Tuning a nanobody against a RelE/ParE family toxin

The target is a RelE/ParE family toxin from a type II toxin-antitoxin system of Alphaproteobacteria. The site is largely helical, mixing charged side chains with hydrophobic patches, and takes in nearby loops and strands.

The target sequence, which may be one domain of the protein: MTTPLKILNAVFYVTKTDKRPVREWLMDLSREDRRTIGEDIATLEFSWPVGKPRCSPIAGVTGLYEVRSNISSGRIARVLFVLIGSQMVLLHGFVKKTQKTPSKELDLAKSRMKEVKRHET

The starting binder, a nanobody: EVQLVESGGGLVQAGGSLRLSCAASGFSKNFYLMGWYRQAPGKQRVVVASINHTDRTYYPDSVKGRFTISRDNAKNTVYLQMNSLKPEDTAVYYCAKVDGYFANSTVHWGQGTQVTVSS

Folding the sequences together gives this model.
């Protein structure tokens, strides 16, 4: 009788060579930091919409969002994603102290977002 | 298997306080995303508080400043302190626990406890 209330479903972006860059990036982090990021993404899955400071849209890029996680040593992990229906496609993850998303990281995420939108997900 | 048992619900006057408890059992590992959700009649179940394994919390604006989630790992219990209650807080309150991540995430729900706030 219990209805699960998962609003979004997080999935990994997959390259043409069947690699999952965000998954690989997560596995290179400590277990504790990976867990923190996973919990913040789960918060979005079950509580969408979620606003600042956890999640915000990327200005000037329709459909692109960023989730931020406070991880070890005072660092901030950032994961860029696109919504395709109820799917939360995780495009790119990085660790930066700056408040703005660096243009290099943004350009990569935009390229992957265009790829995802060309294919049914 | 995970079991979640809520307690502490009841009838309270507007402006009053209640403290909900959620006792978790069925396994011994503790540091997962847990939360409180509520469902008013005819409405969707929505989050009112969550707490992760490092005690980082989230509250929607509708309850921020009035509700406080906390955890006692020794008792495997999560609490929701609800202050300055309003009639619109009337709902069935559910404890939830998320295990796993991404494609492997699952949610365990309690059976709920009724909170009724009279004017």
């Amino acid at each position: 009788m219990t209805t699960p209330l998962k609003i979004l479903n997080a999935v990994f972006y997959v390259t043409k060579t069947d690699k999952r860059p965000v998954r690989e990036w997560l596995m290179d982090l400590s277990r504790e930091d990976r867990r923190t990021i996973g919990e913040d993404i789960a918060t979005l899955e079950f509580s969408w919409p979620v606003g600042k400071p956890r999640c915000s849209p990327i200005a000037g890029v329709t459909g692109l969002y960023e989730v931020r996680s406070n991880i070890s040593s005072g660092r901030i992990a950032r994961v860029l994603f696109v919504l395709i229906g109820s799917q939360m496609v995780l495009l790119h993850g990085f660790v930066k102290k700056t408040q703005k998303t660096p243009s290099k990281e943004l350009d990569l995420a935009k390229s992957r977002m265009k790829e995802v939108k060309r294919h049914e997900t | 298997e995970v079991q979640l048992v809520e307690s502490g619900g009841g009838l309270v006057q507007a402006g009053g306080s209640l403290r909900l408890s959620c006792a978790a059992s069925g396994f011994s590992k503790n540091f997962y995303l847990m939360g409180w959700y509520r469902q008013a009649p005819g409405k969707q179940r929505v989050v009112v508080a969550s707490i992760n394994h490092t005690d980082r919390t989230y509250y929607p604006d509708s309850v921020k400043g009035r509700f406080t989630i906390s955890r006692d790992n020794a008792k495997n219990t999560v609490y929701l302190q609800m202050n300055s209650l309003k009639p619109e807080d009337t709902a069935v309150y559910y404890c939830a626990k998320v295990d796993g991540y991404f494609a492997n995430s699952t949610v365990h729900w309690g059976q709920g406890t009724q909170v009724t706030v009279s004017s």

Residues are numbered sequentially along each chain, not by an antibody scheme. All structures and outcomes here come from computation rather than measurement.

At the start, the binder's CDR1 lies by target Arg35, Glu39 and Ala42, while CDR2 meets target Glu32, Glu39, Asp40 and Arg54. CDR3 covers hydrophobic target residues, including Phe12 and Phe46. Each round alters the reference, meaning the best design so far, which is initially the starting nanobody.

Round 1. Does changing Phe31 to Leu in CDR1 make a better or a worse binder? Prediction: neither, it stays comparable. The backbone hydrogen bond from Phe31 to target Arg35 disappears, and leucine finds no lasting contact, which suggests that this bond contributes little here. The reference keeps Phe31.

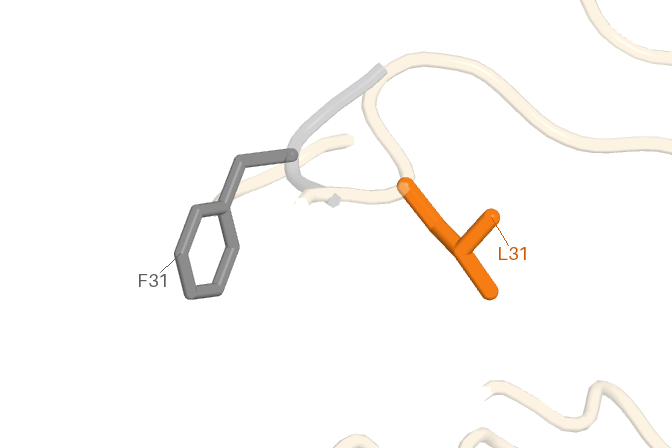
Phe31 to Leu, with the old binder laid onto the new pose, the old side chain gray and the new one orange; target residues, blue in close-ups, are too distant to be drawn. Here and below, any dashes link polar atoms that lie close in one sampled model; the text follows the consensus of the predictions, so the two can differ.

Round 2. Does the Ser105 to Tyr variant, altered in CDR3, bind less well than the reference? Prediction: yes, less well. Tyrosine keeps serine's hydrogen bond to target Lys6 and adds packing against target Lys6 and Phe46. Elsewhere, binder Trp109 gains target Pro4, but binder Asn52 loses target Glu39 and binder Arg45 loses target Leu5. Making room for the ring may shift the nanobody, and Ser105 stays.

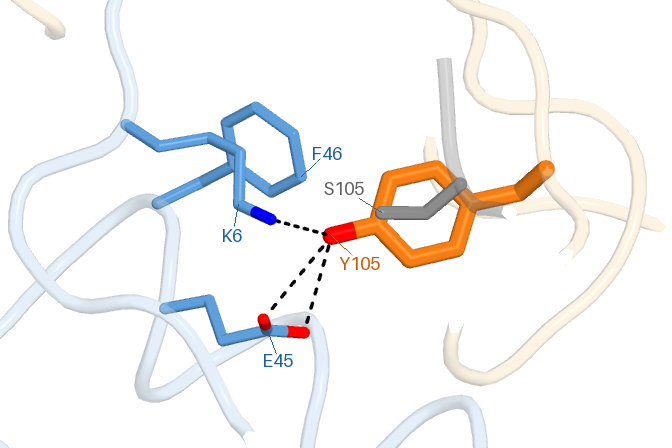
Ser105 to Tyr, with target Lys6, Glu45 and Phe46.

Round 3. Does His53 to Gln in CDR2 leave binding intact? Prediction: no, it impairs binding. His53 hydrogen-bonds to target Glu32 and Glu39 while resting against target Arg35 and Thr36. The variant cannot be placed reliably on the target, so its contacts are unknown. Glutamine can also donate hydrogen bonds, but perhaps cannot match the ring's fit between the acids.

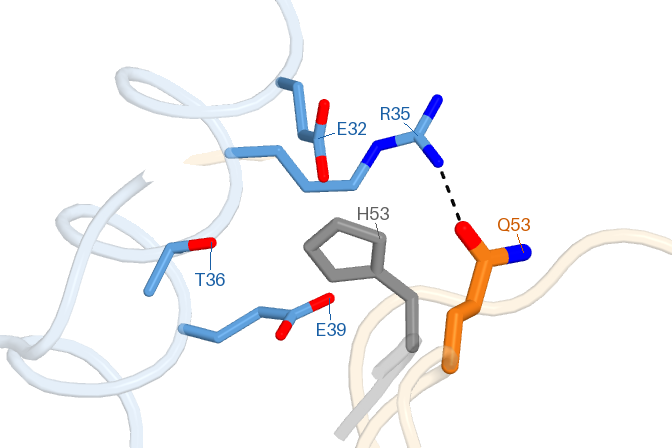
His53 to Gln, with target Glu32, Arg35, Thr36 and Glu39.

Round 4. True or false: combining Phe31 to Arg, Asn52 to Asp, Tyr101 to Arg and Ser105 to Met changes binding very little? Prediction: false, binding deteriorates. In the reference, these residues span all three CDRs and touch target Arg35, Gly38, Glu39 and Lys6. The variant has no dependable pose. Arginines near target Arg35 and an aspartate near target Glu39 could be repelled, but no single substitution can be blamed.

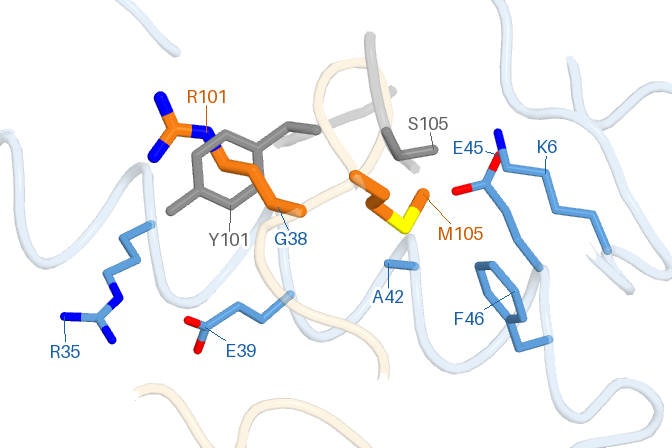
Tyr101 to Arg and Ser105 to Met, with target residues including Lys6, Arg35, Gly38 and Phe46.

Round 5. Thr54 to His in CDR2 would impair recognition of the target. True? Prediction: true, recognition is impaired. Threonine only grazes target Glu32 and Thr36. Histidine gains a hydrogen bond to that glutamate, while binder Arg45 loses its packing on target Leu5. These contacts do not clearly explain the decline.

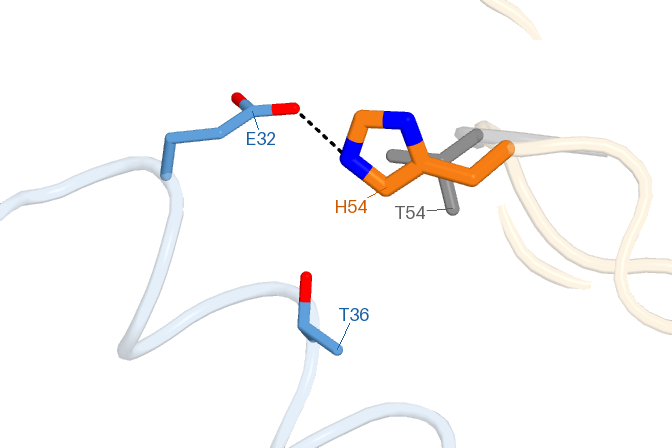
Thr54 to His, with target Glu32 and Thr36.

Round 6. Does Thr54 to Leu make a better or a worse binder? Prediction: a worse binder. The variant's placement is uncertain, so we cannot say what replaces threonine's light contact. With both histidine and leucine faring worse, the spot beside target Glu32 and Thr36 may prefer a small polar residue. Thr54 stays.

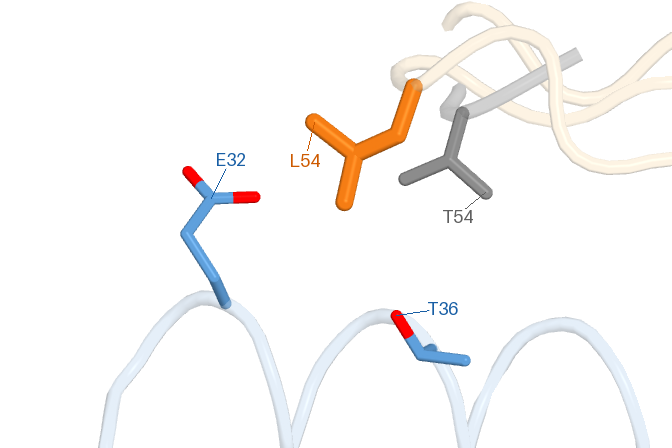
Thr54 to Leu, with target Glu32 and Thr36.

Round 7. Does the Tyr32 to Trp variant, altered in CDR1, bind less well than the reference? Prediction: no, about as well. Both rings merely brush target Arg35 and Glu39, so the larger one apparently finds nothing more to grip. The reference is unchanged.

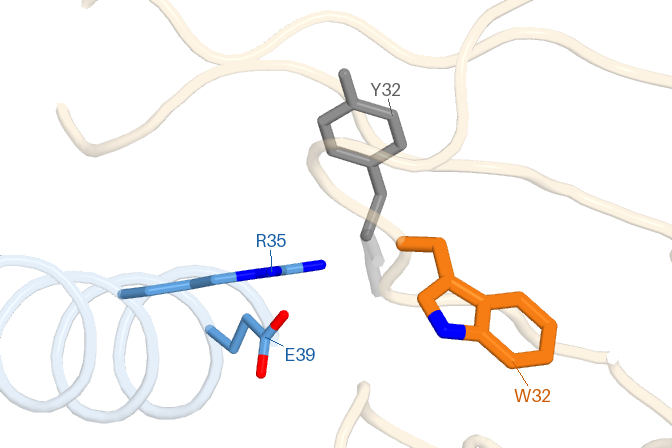
Tyr32 to Trp, with target Arg35 and Glu39.

Round 8. Does Tyr32 to Arg leave binding intact? Prediction: yes, essentially untouched. In place of tyrosine's glancing contact, arginine brings a positive charge close to target Arg35, and binder His53 loses its backbone hydrogen bond to target Glu39. Both look unfavorable, so the contacts do not account for the tolerance. The substitution is not kept.

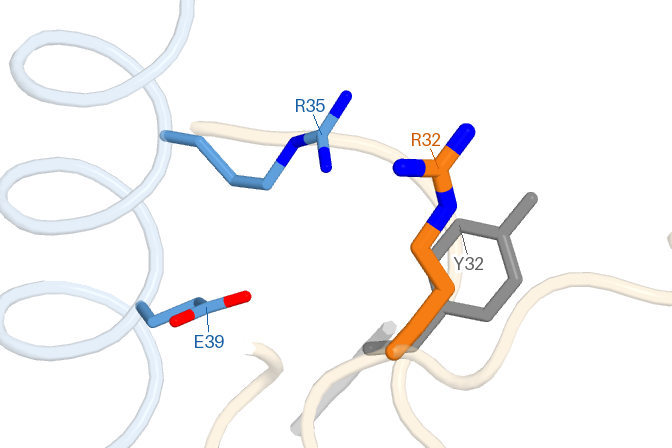
Tyr32 to Arg, with target Arg35 and Glu39.

Round 9. True or false: Gly100 to Phe in CDR3 changes binding very little? Prediction: false, binding improves. Glycine has no stable contact, whereas phenylalanine lies against target Gly38, Glu39 and Ala42. Glycine and alanine leave a low spot on a helix, which a bulky hydrophobic group plausibly fills.

The neighbors adjust too. Binder Phe102 trades target Ile41 for Met27 and Arg34, binder Tyr101 leaves target Arg35 and Gly38, and binder Phe31 reaches target Arg31. This variant becomes the reference.

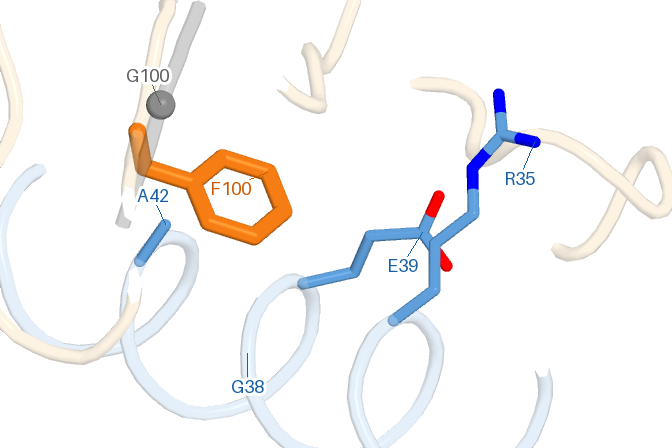
Gly100 to Phe, with target Arg35, Gly38, Glu39 and Ala42.

Round 10. Leu33 to Phe in CDR1 would impair recognition. True? Prediction: true, recognition suffers. Either side chain sits against target Glu39 and Ala42. With the ring in place, binder Phe100 gains target Arg35, but binder Tyr58 loses target Thr43 and Ser47. A second ring on the patch that Phe100 already covers may crowd it, and Leu33 stays.

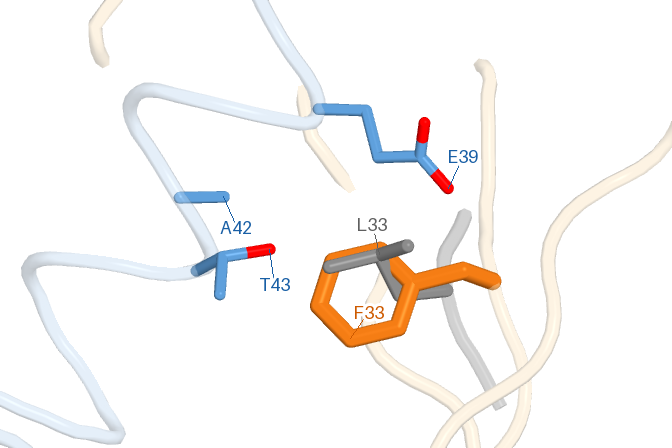
Leu33 to Phe, with target Glu39, Ala42 and Thr43.

Round 11. Does Phe31 to Pro make a better or a worse binder? Prediction: a far worse binder. In this reference, Phe31 packs against target Arg31 and Arg35, while proline offers only a backbone hydrogen bond to the latter. Binder Leu33, Tyr58 and Ser105 also lose contacts with target Ala42, Thr43 and Lys6, respectively. Leucine is tolerated here in the starting design, so proline's rigid backbone may be the problem, or the ring may matter more now.

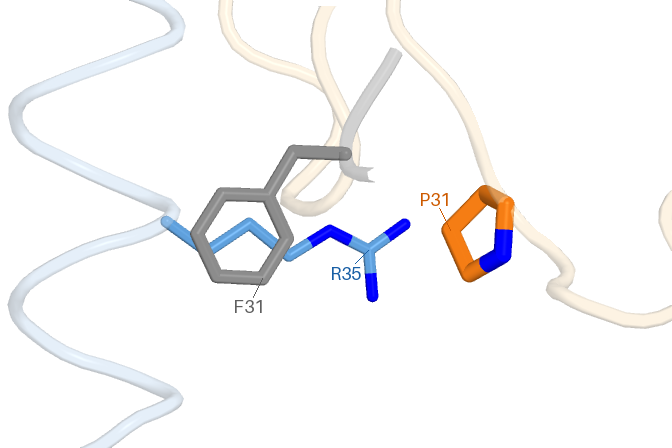
Phe31 to Pro, with target Arg35 and the old binder laid onto the new pose.

Round 12. Does a variant with Phe31 to Gln, Asn52 to His, Arg56 to Trp and Ala103 to Arg bind less well than the reference? Prediction: yes, far less well. No trustworthy pose emerges. Tryptophan cannot keep the salt bridge from CDR2's Arg56 to target Asp40, and arginine may be too large where CDR3's Ala103 meets target Ala10 and Phe12. The packing of binder Phe31 and the hydrogen bond of binder Asn52 are also at stake, and these effects cannot be separated.

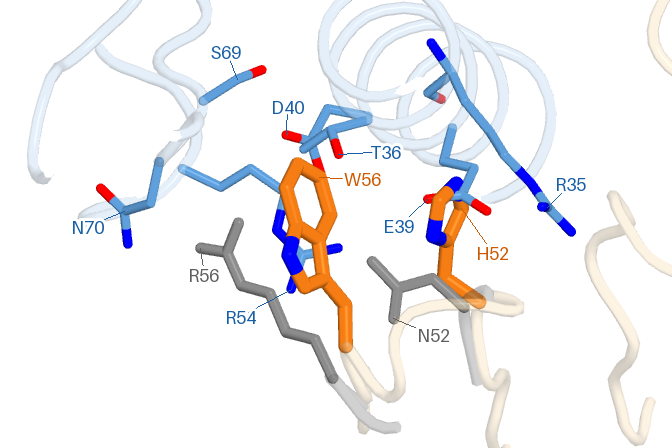
Arg56 to Trp and Asn52 to His, with the variant laid onto the earlier design's pose and target residues including Glu39, Asp40 and Arg54.

Round 13. Does Tyr32 to Arg, now alongside binder Phe100, leave binding intact? Prediction: no, it severely impairs binding. Tyrosine just skims target Glu39, and arginine again sits near the like charge of target Arg35. This time binder Phe31 loses its packing on target Arg31 and Arg35, while binder Phe102 swaps target Met27 for Gly38. Phe100 may leave the loops less freedom to absorb the repulsion. A substitution that is neutral in one background can be costly in another.

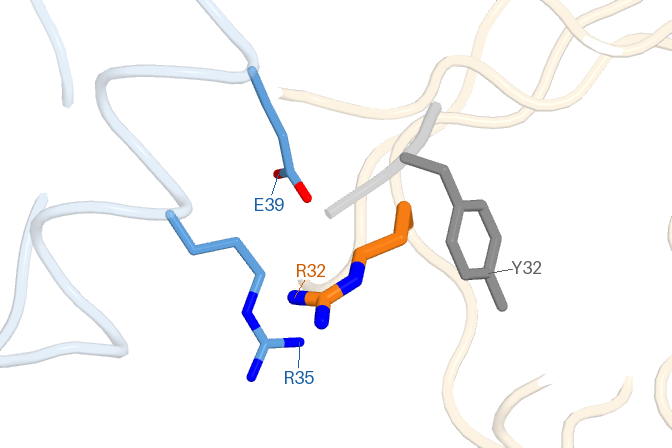
Tyr32 to Arg, shown with target Arg35 and Glu39.

Round 14. True or false: combining Asn30 to Asp, Asn52 to Tyr, Phe100 to Ile and Ala103 to Asp changes binding very little? Prediction: false, binding improves. Where Asn52 hydrogen-bonds to target Glu39, the longer tyrosine lies along target Glu39 and Asp40 and hydrogen-bonds to target Asp40, Thr43 and Arg54. Ile100 covers the same patch as phenylalanine, Asp103 touches target Val11 and Phe12 instead of Ala10 and Phe12, and position 30 in CDR1 makes no lasting contact either way.

Elsewhere, binder Tyr37 gains target Phe46, binder Phe102 exchanges target Met27 for Gly38, and binder Ser105 loses its bond to target Lys6. The Tyr52 network is a tempting explanation, but no variant isolates it. All four substitutions enter the reference.

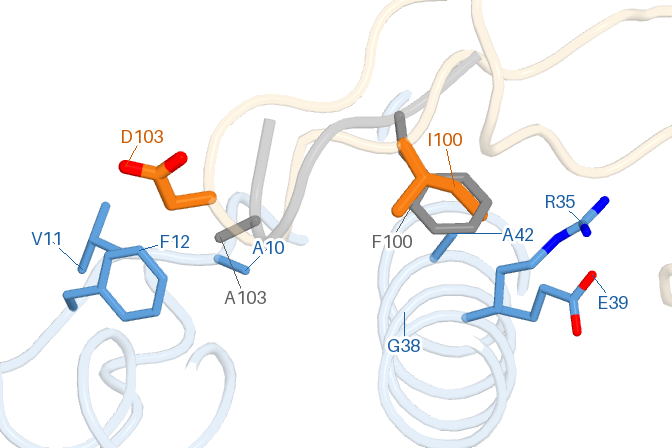
Phe100 to Ile and Ala103 to Asp, with target residues including Val11, Phe12, Gly38, Glu39 and Ala42.

Round 15. His53 to Ser would impair recognition. True? Prediction: true, and by a large margin. Serine keeps hydrogen bonding to target Glu39 but gives up the bond to target Glu32 and the ring's packing along the helix. Binder Arg56 gains a salt bridge to target Glu39 and binder Ser105 meets target Phe46, but binder Leu33, Tyr37 and Tyr52 lose contacts. Together with the glutamine result, this suggests that histidine's shape matters as well as its polarity. His53 stays.

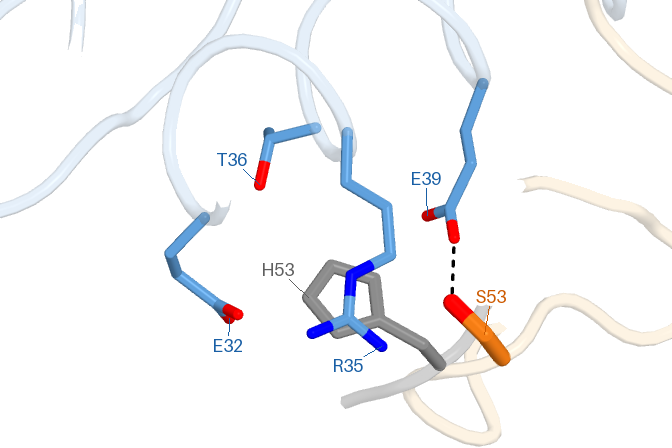
His53 to Ser, with target Glu32, Arg35, Thr36 and Glu39.

Round 16. Does Asp103 to Gly in CDR3 make a better or a worse binder? Prediction: a better binder. Aspartate's packing against target Val11 and Phe12 gives way to a backbone-to-backbone hydrogen bond with target Ala10, and binder Phe102 regains target Ile41. Glycine probably lets the loop approach the target strand while removing a charge from a hydrophobic surface. The substitution is kept.

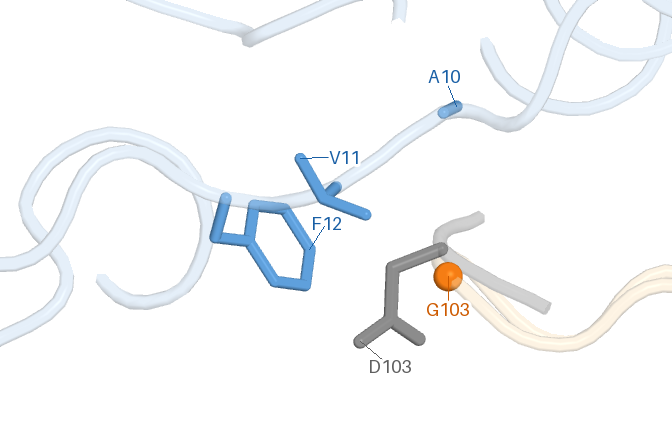
Asp103 to Gly, with target Ala10, Val11 and Phe12.

This variant is the best overall and is predicted to bind far better than the start, with a confidently modelled interface. Its net substitutions are Asn30 to Asp, Asn52 to Tyr, Gly100 to Ile and Ala103 to Gly.

The final sequence: EVQLVESGGGLVQAGGSLRLSCAASGFSKDFYLMGWYRQAPGKQRVVVASIYHTDRTYYPDSVKGRFTISRDNAKNTVYLQMNSLKPEDTAVYYCAKVDIYFGNSTVHWGQGTQVTVSS

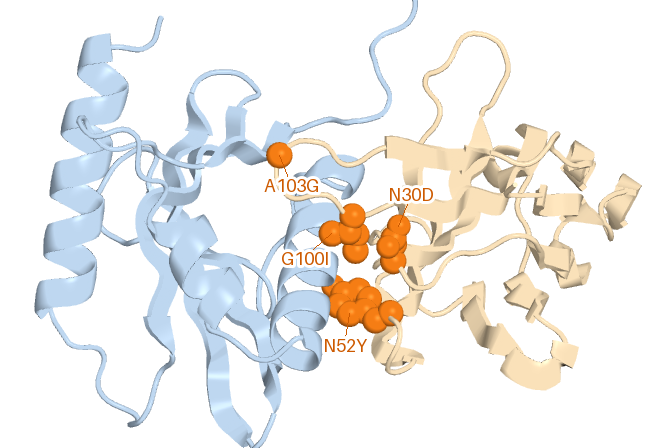
The whole final complex, with the target pale blue, the binder pale orange and the side chains that differ from the start as orange spheres.

So what does this target want? In CDR2, the predictions favor histidine at binder position 53, bridging target Glu32 and Glu39, with a small threonine at 54. The favored design also has binder Tyr52 bonding to target Asp40, Thr43 and Arg54, and binder Arg56 pairing with target Asp40, though neither is tested alone.

In CDR3, the predictions favor a substantial hydrophobic side chain at position 100, over target Gly38 and Ala42, and glycine rather than aspartate at 103, beside target Ala10. Binder Phe102 sits among target Phe12, Leu26, Ile37 and Ile41, while binder Tyr37, Val98, Val107 and Trp109 cover the patch formed by target Leu5 and Phe46. In CDR1, Phe31 and Leu33 supply packing along the helix.

The predictions argue against proline at binder position 31, against replacing His53, and against added bulk at 33, 54 or 105. Arginine at binder position 32, close to target Arg35, is also a risk, at least once position 100 is filled.